The target was the regulatory protein RecX from Bacteroidales.

Target sequence: MLSEHCLLFFRIFVDRTATKPMNAKKPITIEAALHRAAALCSRGEQAPADVHDKLMRWGLNAADAHQVVTRLRTENFLSDERFAVAFVRDKFRFNGWGRIKIAFMLRQKQLPAAVIDDALQQIDAEEYRTTLDRLLQSRVRSLAGRPDEAARASLLRFAAGRGFEPAVFYPAVDCALRQAGYGQSEE

Starting minibinder sequence: QFNFDEIAQIFKLPLASALEGADDPDDLEDVRDMRQMLRWLERERRENSGGDDNADDDFDFFDFFRRRR

Modelled complex:
């Protein structure tokens, strides 16, 4: 039982929070915030920057939030590497994002570039192209009746907006248009 | 301002298809996302070409994605 540990933490935080928070947020102790954040991390990988922001929203100041995040890293509840791999897998397989968009989003979460690069390299090259082909085949069906040039432009914007690289998407777009009969039947 | 056409040309994007004909809501969203990513890649280019040793980030995403496969 951790009741003795909680009581000690409670005494420390009563002293620290004697000058009430300036906003209407409910006071929270570092230990209560740590346990709540650890539970969150147990349900799924978390970006440390996101956890830091949540700790601040729960009422911790920046220094205390940093302390909690550091402890969560030390106790292996948080890992840049695990989060990046999970994020890449999730966004690629379930959202159909290409590497540029995934990298962009991970950088906004303040992950180190080397960690992001390593996670992106775990996407299988054949699966990457096959996924793009499937996405383009689905999108081109929604373009029925458009002139060839407009359909091609729409697919190029779609692939680029999903964050696929031009070296990958130019051949894939041309292939999808051919398979759908563009370039031959409308002229 | 951000020179979208310069960066799009470096990445071999079709400049006409990047901006023109984007009236459909789905196309507008795709163009917006592409612009944000290109602005980020331009930022990466400037930081690396300035000769600064970025201790937090030694990987060059601009060059990586420019050369990419």
């Amino acid at each position: 039982m951790l009741s003795e540990h909680c009581l000690l933490f409670f005494r420390i935080f009563v002293d620290r929070t004697a000058t009430k928070p300036m906003n209407a947020k409910k006071p929270i102790t570092i230990e209560a915030a740590l346990h709540r954040a650890a539970a969150l991390c147990s349900r799924g990988e978390q970006a440390p920057a996101d956890v830091h922001d949540k700790l601040m929203r729960w009422g911790l100041n920046a220094a205390d939030a940093h302390q909690v995040v550091t402890r969560l890293r030390t106790e292996n509840f948080l890992s840049d590497e695990r989060f990046a791999v999970a994020f890449v897998r999730d966004k690629f397989r379930f959202n159909g994002w290409g590497r540029i968009k995934i990298a962009f989003m991970l950088r906004q979460k303040q992950l180190p570039a080397a960690v992001i690069d390593d996670a992106l390299q775990q996407i299988d090259a054949e699966e990457y192209r096959t996924t793009l082909d499937r996405l383009l085949q689905s999108r081109v069906r929604s373009l029925a009746g458009r002139p060839d040039e407009a359909a091609r432009a729409s697919l190029l914007r779609f692939a680029a907006g999903r964050g696929f690289e031009p070296a990958v998407f130019y051949p894939a777009v041309d292939c999808a248009l051919r398979q759908a009969g563009y370039g031959q039947s409308e002229e | 301002q951000f020179n979208f056409d310069e960066i799009a040309q470096i990445f071999k994007l079709p400049l006409a298809s990047a901006l023109e004909g984007a009236d459909d809501p789905d196309d507008l969203e795709d163009v917006r996302d592409m612009r944000q990513m290109l602005r980020w890649l331009e930022r990466e280019r400037r930081e690396n070409s300035g000769g600064d040793d970025n201790a937090d980030d030694d990987f060059d995403f601009f060059d990586f994605f420019r050369r990419r496969r």

Every structure and binding outcome described here was predicted by computer rather than measured.

## Mutant 1: G21S

G21S reduced predicted binding relative to the starting design, the first reference. The binder's Gly21 lay in a loop and only grazed the target's Arg157, yet with serine the complex could not be modelled reliably. That faint contact did not explain the loss; the loop may have needed glycine's flexibility.

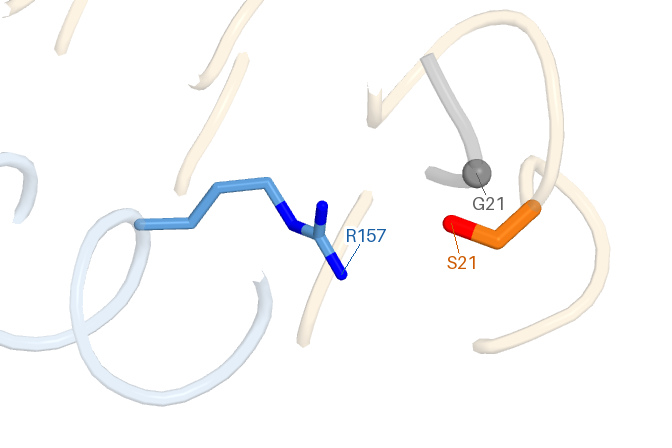
G21S near Arg157, with the old side chain in gray, the new one in orange and target residues in blue. Dashes in these pictures mark polar contacts in a single prediction; the text goes by what most predictions agree on, which may be fewer bonds.

## Mutant 2: L13M+P14K

L13M+P14K was a poorer predicted binder. In the binder's first helix, Leu13 had rested against the target's Phe169, whereas methionine found no lasting partner. Lys14 still touched the target's Tyr170, as proline had, but the binder shifted. Weaker coverage of this aromatic patch was a plausible cause.

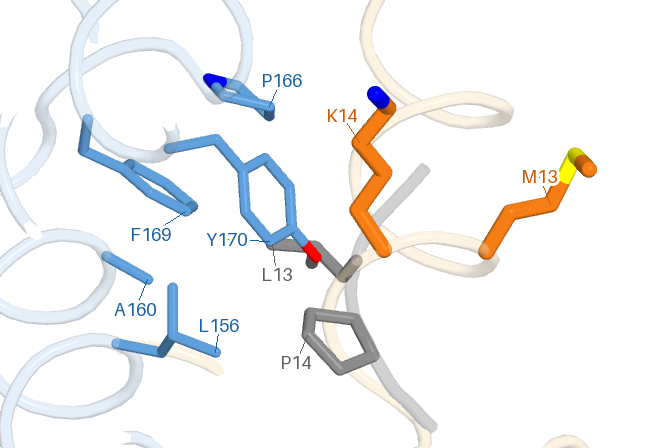
L13M+P14K beside the target's Pro166, Phe169 and Tyr170.

## Mutant 3: R68M+R69M

R68M+R69M improved predicted binding and became the reference. Near the binder's C-terminus, Arg68 had sat close to the target's similarly charged Arg99. Methionine removed that pairing while keeping contact with the target's Glu165. Met69 settled against the target's Pro166, where arginine had only brushed neighboring Ala167. Less repulsion, added nonpolar contact or both could have helped.

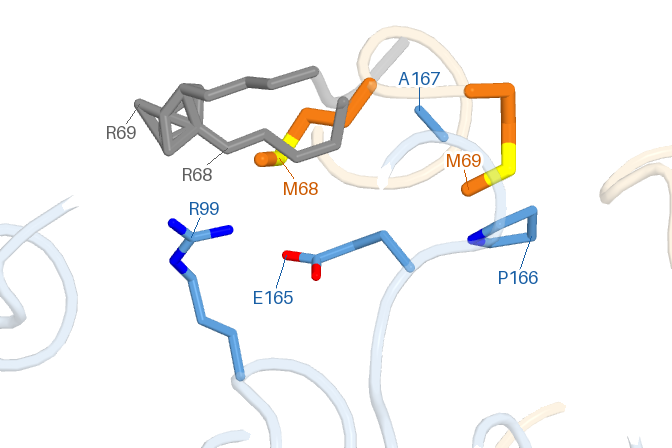
R68M+R69M with the target's Arg99, Glu165, Pro166 and Ala167.

## Mutant 4: F61M+F65W

F61M+F65W was expected to be a much weaker binder. Both phenylalanines belonged to the binder's third helix: Phe61 lay against the target's Ala103, Arg107, Ala113 and Ile116, and Phe65 against Arg99, Ile100 and Ala103. The mutant had no dependable placement. Losing one ring and enlarging the other may have spoiled the fit to this largely hydrophobic surface.

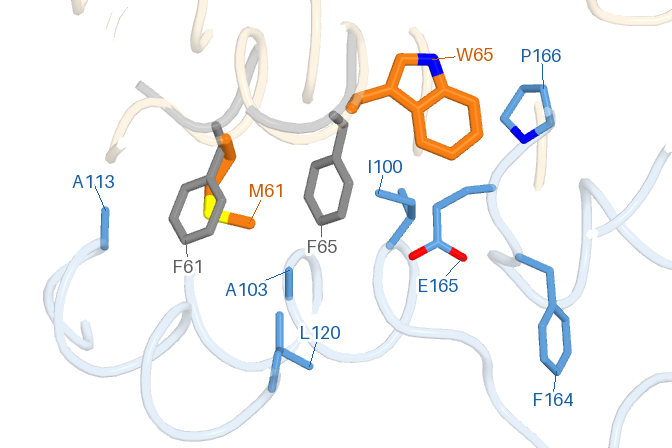
F61M+F65W near the target's Ile100, Ala103 and Ala113.

## Mutant 5: D24E+D33Q

D24E+D33Q underperformed the reference in silico. The binder's loop residue Asp24 had formed a salt bridge with the target's Arg146, which the longer glutamate merely touched. In the second helix, Gln33 replaced aspartate's salt bridge to the target's Lys101 with a hydrogen bond and stayed against Gly161. Weaker charge pairing at either site could have accounted for the result.

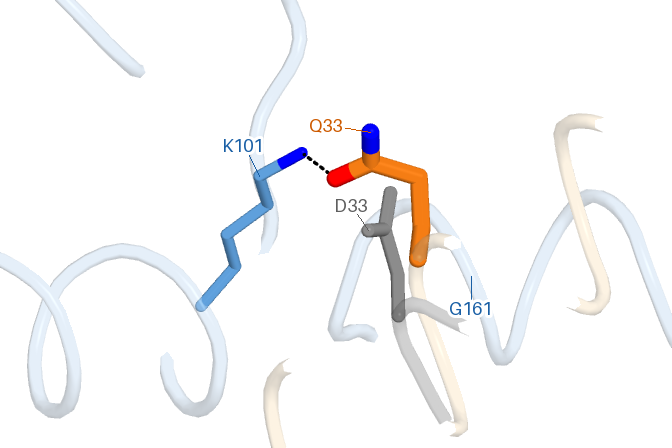
D33Q beside the target's Lys101 and Gly161.

## Mutant 6: E44Q+D56E

With E44Q+D56E, predicted binding was sharply reduced. Glu44, in the binder's second helix, had formed a salt bridge with the target's Arg107, while Asp56, in a loop, had no consistent partner. The mutant's position on the target was uncertain. Neutralizing Glu44 was the likelier cause, although neither substitution was tested alone.

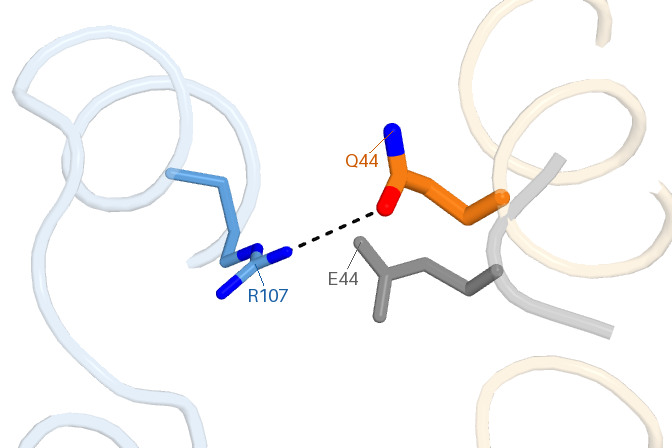
E44Q next to the target's Arg107.

## Mutant 7: F61M+F64I

F61M+F64I was predicted to be harmful. The binder's Met61 kept phenylalanine's contacts with the target's Arg107, Ala113 and Ile116 but lost Ala103. Ile64 pressed against the target's Asp117, which Phe64 had scarcely reached. A nonpolar group gains little beside a carboxylate, so this probably could not offset the loss of the rings.

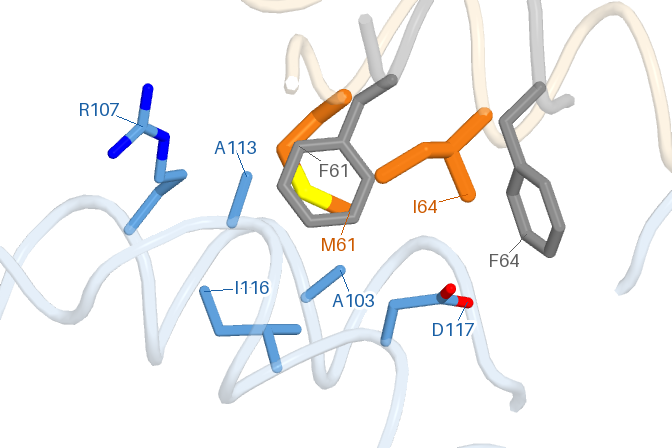
F61M+F64I with the target's Ala103, Arg107, Ala113, Ile116 and Asp117.

## Mutant 8: P14L

P14L outperformed the reference in silico and replaced it. Proline had touched the target's Leu156 and Tyr170; leucine kept only Leu156. Nearby, the binder's Phe2 and Ile10 gained contact with the target's Pro166, and Ile10 also covered Tyr170. The backbone hydrogen bond from the binder's Lys12 to Tyr170 disappeared, as did contacts from its Leu13 to Phe169 and its Ala22 to Arg157.

Leucine suits a helix better than proline and may have let the first helix settle more favorably. Lysine also suits helices, but its charge would fit this nonpolar patch less well.

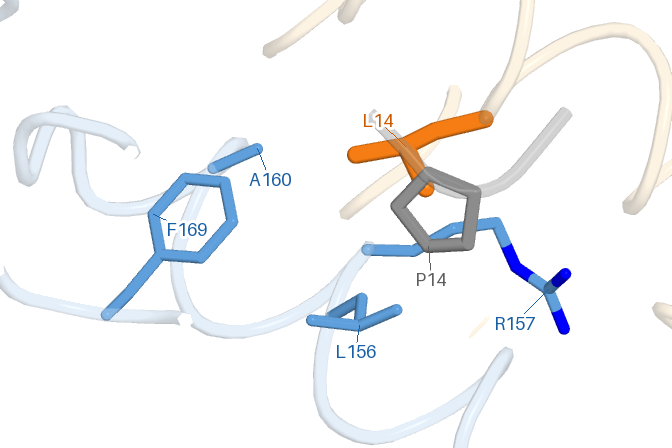
P14L near the target's Leu156 and Phe169, with the old binder laid onto the new pose.

## Mutant 9: F2L+D33L

F2L+D33L was a far poorer predicted binder. At the binder's N-terminus, the smaller Leu2 nearly lost phenylalanine's contact with the target's Pro166. Leu33 remained against the target's Gly161 but could not reproduce aspartate's salt bridge to Lys101. Either loss could have contributed.

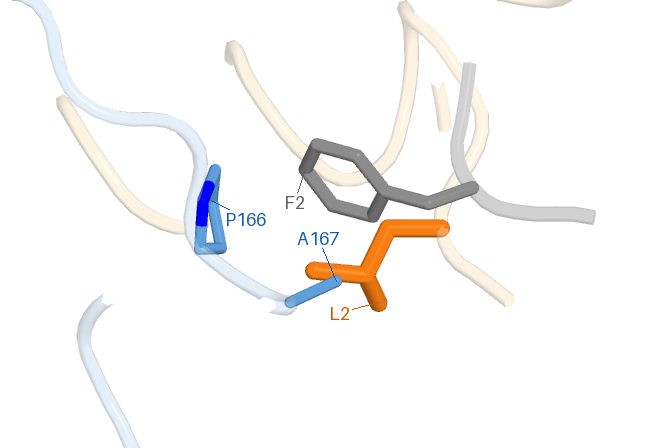
F2L beside the target's Pro166 and Ala167.

## Mutant 10: I10W+F64W

Predicted binding was greatly reduced by I10W+F64W. The binder's Ile10 had covered the target's Pro166 and Tyr170, and in this reference Phe64 nestled among the target's Ala103, Ile116, Asp117 and Leu120. No trustworthy arrangement emerged for the mutant, perhaps because tryptophan was too bulky for one or both sites.

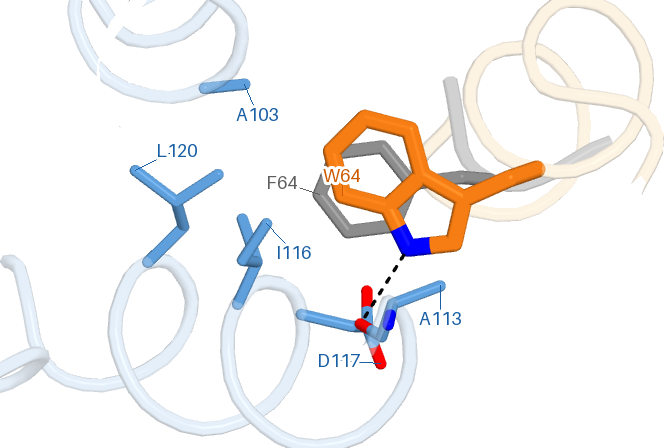
F64W among the target's Ala103, Ile116, Asp117 and Leu120.

## Mutant 11: D27E+M37L

D27E+M37L was expected to be a stronger binder and became the reference. Both substitutions lay in the binder's second helix. Asp27 had paired with the target's Arg157; the longer glutamate kept that salt bridge, added another to Arg146 and hydrogen-bonded to Ser154. Leu37 retained methionine's contacts with the target's Lys101 and Phe104 but traded Gly161 and Gly163 for hydrophobic Ile100.

The binder also shifted. Its Phe2 left Pro166 for the target's Arg99, Ile100 and Ala103, its Phe65 lost Ile100, and its Asp33 lost the salt bridge to Lys101. The gain could not be assigned to either substitution alone.

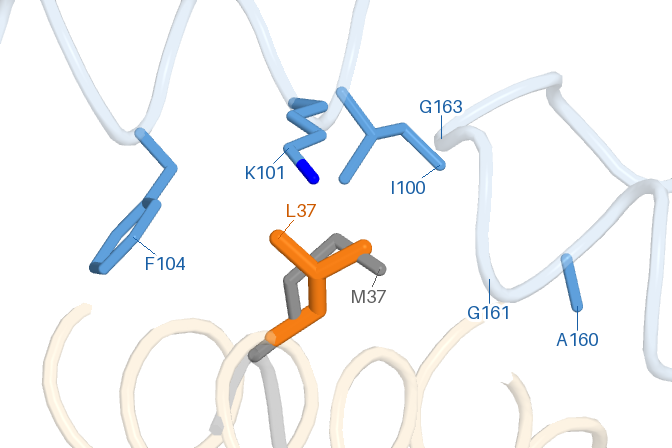
M37L with the target's Ile100, Lys101, Phe104, Gly161 and Gly163.

## Mutant 12: Q1M+S17D

Q1M+S17D left predicted binding essentially unchanged, and the reference was kept. The binder's Met1 leaned on the target's Asp117, which glutamine had only skimmed. In the first helix, Ser17 had hydrogen-bonded to the target's Arg157, whereas aspartate made only glancing contact with Ala153 and Arg157. A nearby opposite charge did not guarantee a salt bridge.

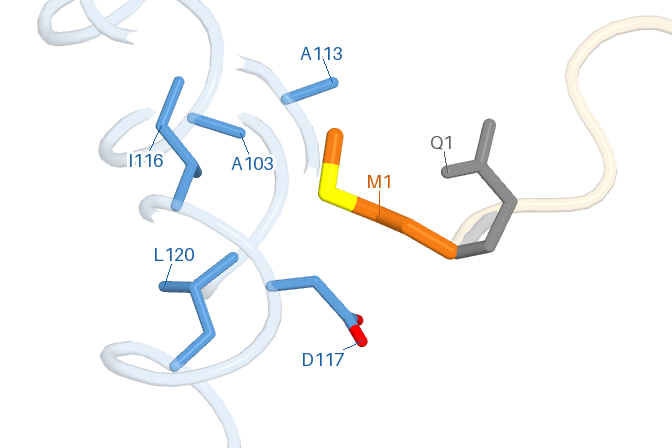
Q1M near the target's Ile116, Asp117 and Leu120.

## Mutant 13: F11L+E44R

F11L+E44R underperformed by a wide margin in silico. The binder's Phe11 had lain on the target's Ala160, which leucine hardly reached. Arg44 replaced the salt bridge to the target's Arg107 with a like-charge encounter. The binder's Phe2, Leu14 and Leu37 also lost the target's Ala103, Phe169 and Ile100, respectively. Together with mutant 6, this suggested that position 44 needed an acid, though both mutants carried a second substitution.

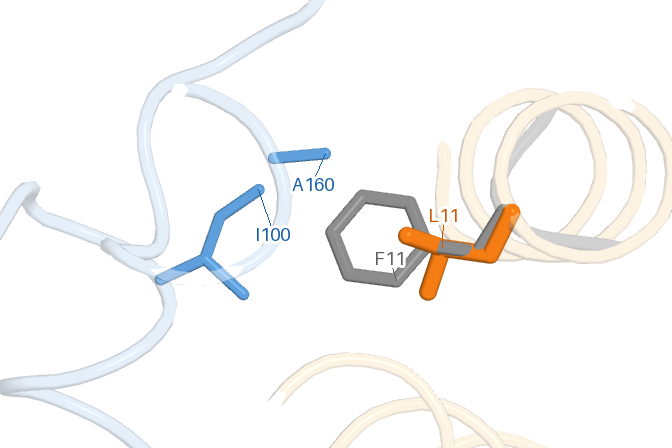
F11L beside the target's Ile100 and Ala160.

## Mutant 14: E27L

E27L reduced predicted binding. Leucine still touched the target's Arg157 but gave up glutamate's salt bridges and its hydrogen bond to Ser154. Neighboring binder acids stepped in: Asp23 paired with the target's Arg146, and Asp24 switched from Arg146 to Arg157 and Ser154. The binder's Ala18 lost Arg157. The rearrangement apparently could not replace a carboxylate at position 27.

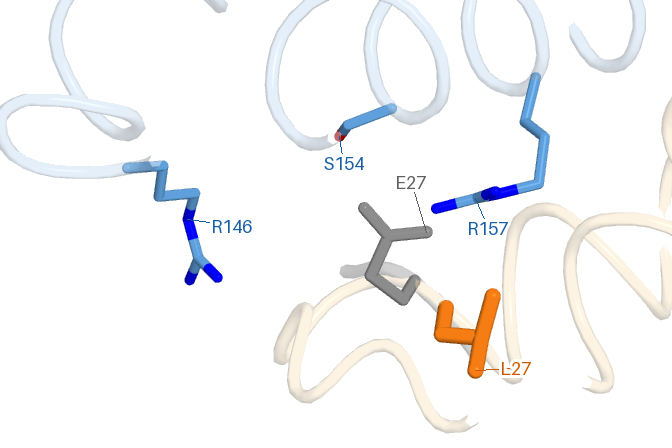
E27L with the target's Arg146, Ser154 and Arg157.

## Mutant 15: Q1M

Q1M alone was predicted to be harmless but no improvement, and it was not kept. Methionine lay against the target's Ile116 and Asp117, where the binder's glutamine had barely met Asp117. Extra contact at a probably mobile chain end seemed to count for little. The result also implied that S17D had been roughly neutral.

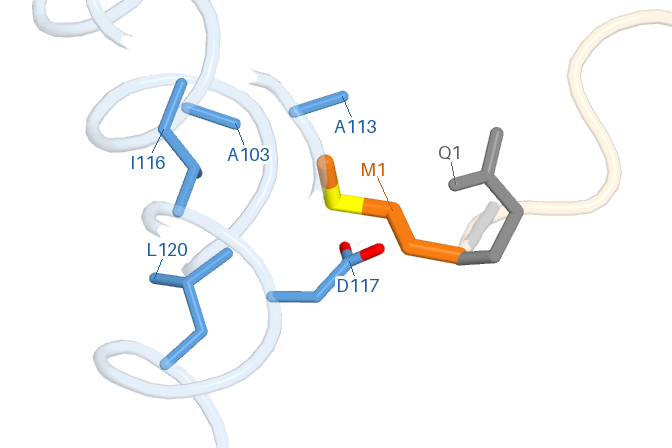
Q1M beside the target's Ile116 and Asp117.

## What the target wants

The best design was mutant 11, which carried P14L+D27E+M37L+R68M+R69M. It was a far better predicted binder than the starting design, with a confidently modelled interface.

Final sequence: QFNFDEIAQIFKLLLASALEGADDPDELEDVRDMRQLLRWLERERRENSGGDDNADDDFDFFDFFRRMM

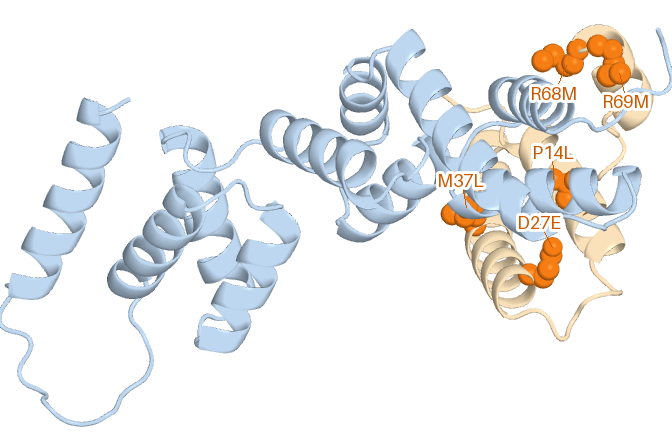
The final complex, with the target in pale blue, the binder in pale orange and side chains that differ from the start as orange spheres.

The predictions favored acidic binder residues opposite the target's arginines. Glu27, the best supported, engaged Arg146, Arg157 and Ser154, while Asp24 paired with Arg146, Asp30 with Arg139 and Glu44 with Arg107.

They also favored well-fitted nonpolar side chains on two target surfaces. The binder's Ile10, Phe11 and Leu14 covered the patch formed by Leu156, Ala160, Pro166, Phe169 and Tyr170. Its Phe2, Leu37 and Trp40 covered the region around Ile100, Ala103 and Phe104, although Trp40 was never varied. The third helix was not among the final interface contacts, despite its earlier role.

Mostly on the evidence of paired substitutions, the predictions argued against removing the arginine-facing acids, placing positive charge near the target's Arg99 or Arg107, shrinking interface phenylalanines, or putting tryptophan into already occupied sites. In the binder's backbone, they favored keeping Gly21 in its loop and having leucine rather than proline at helical position 14.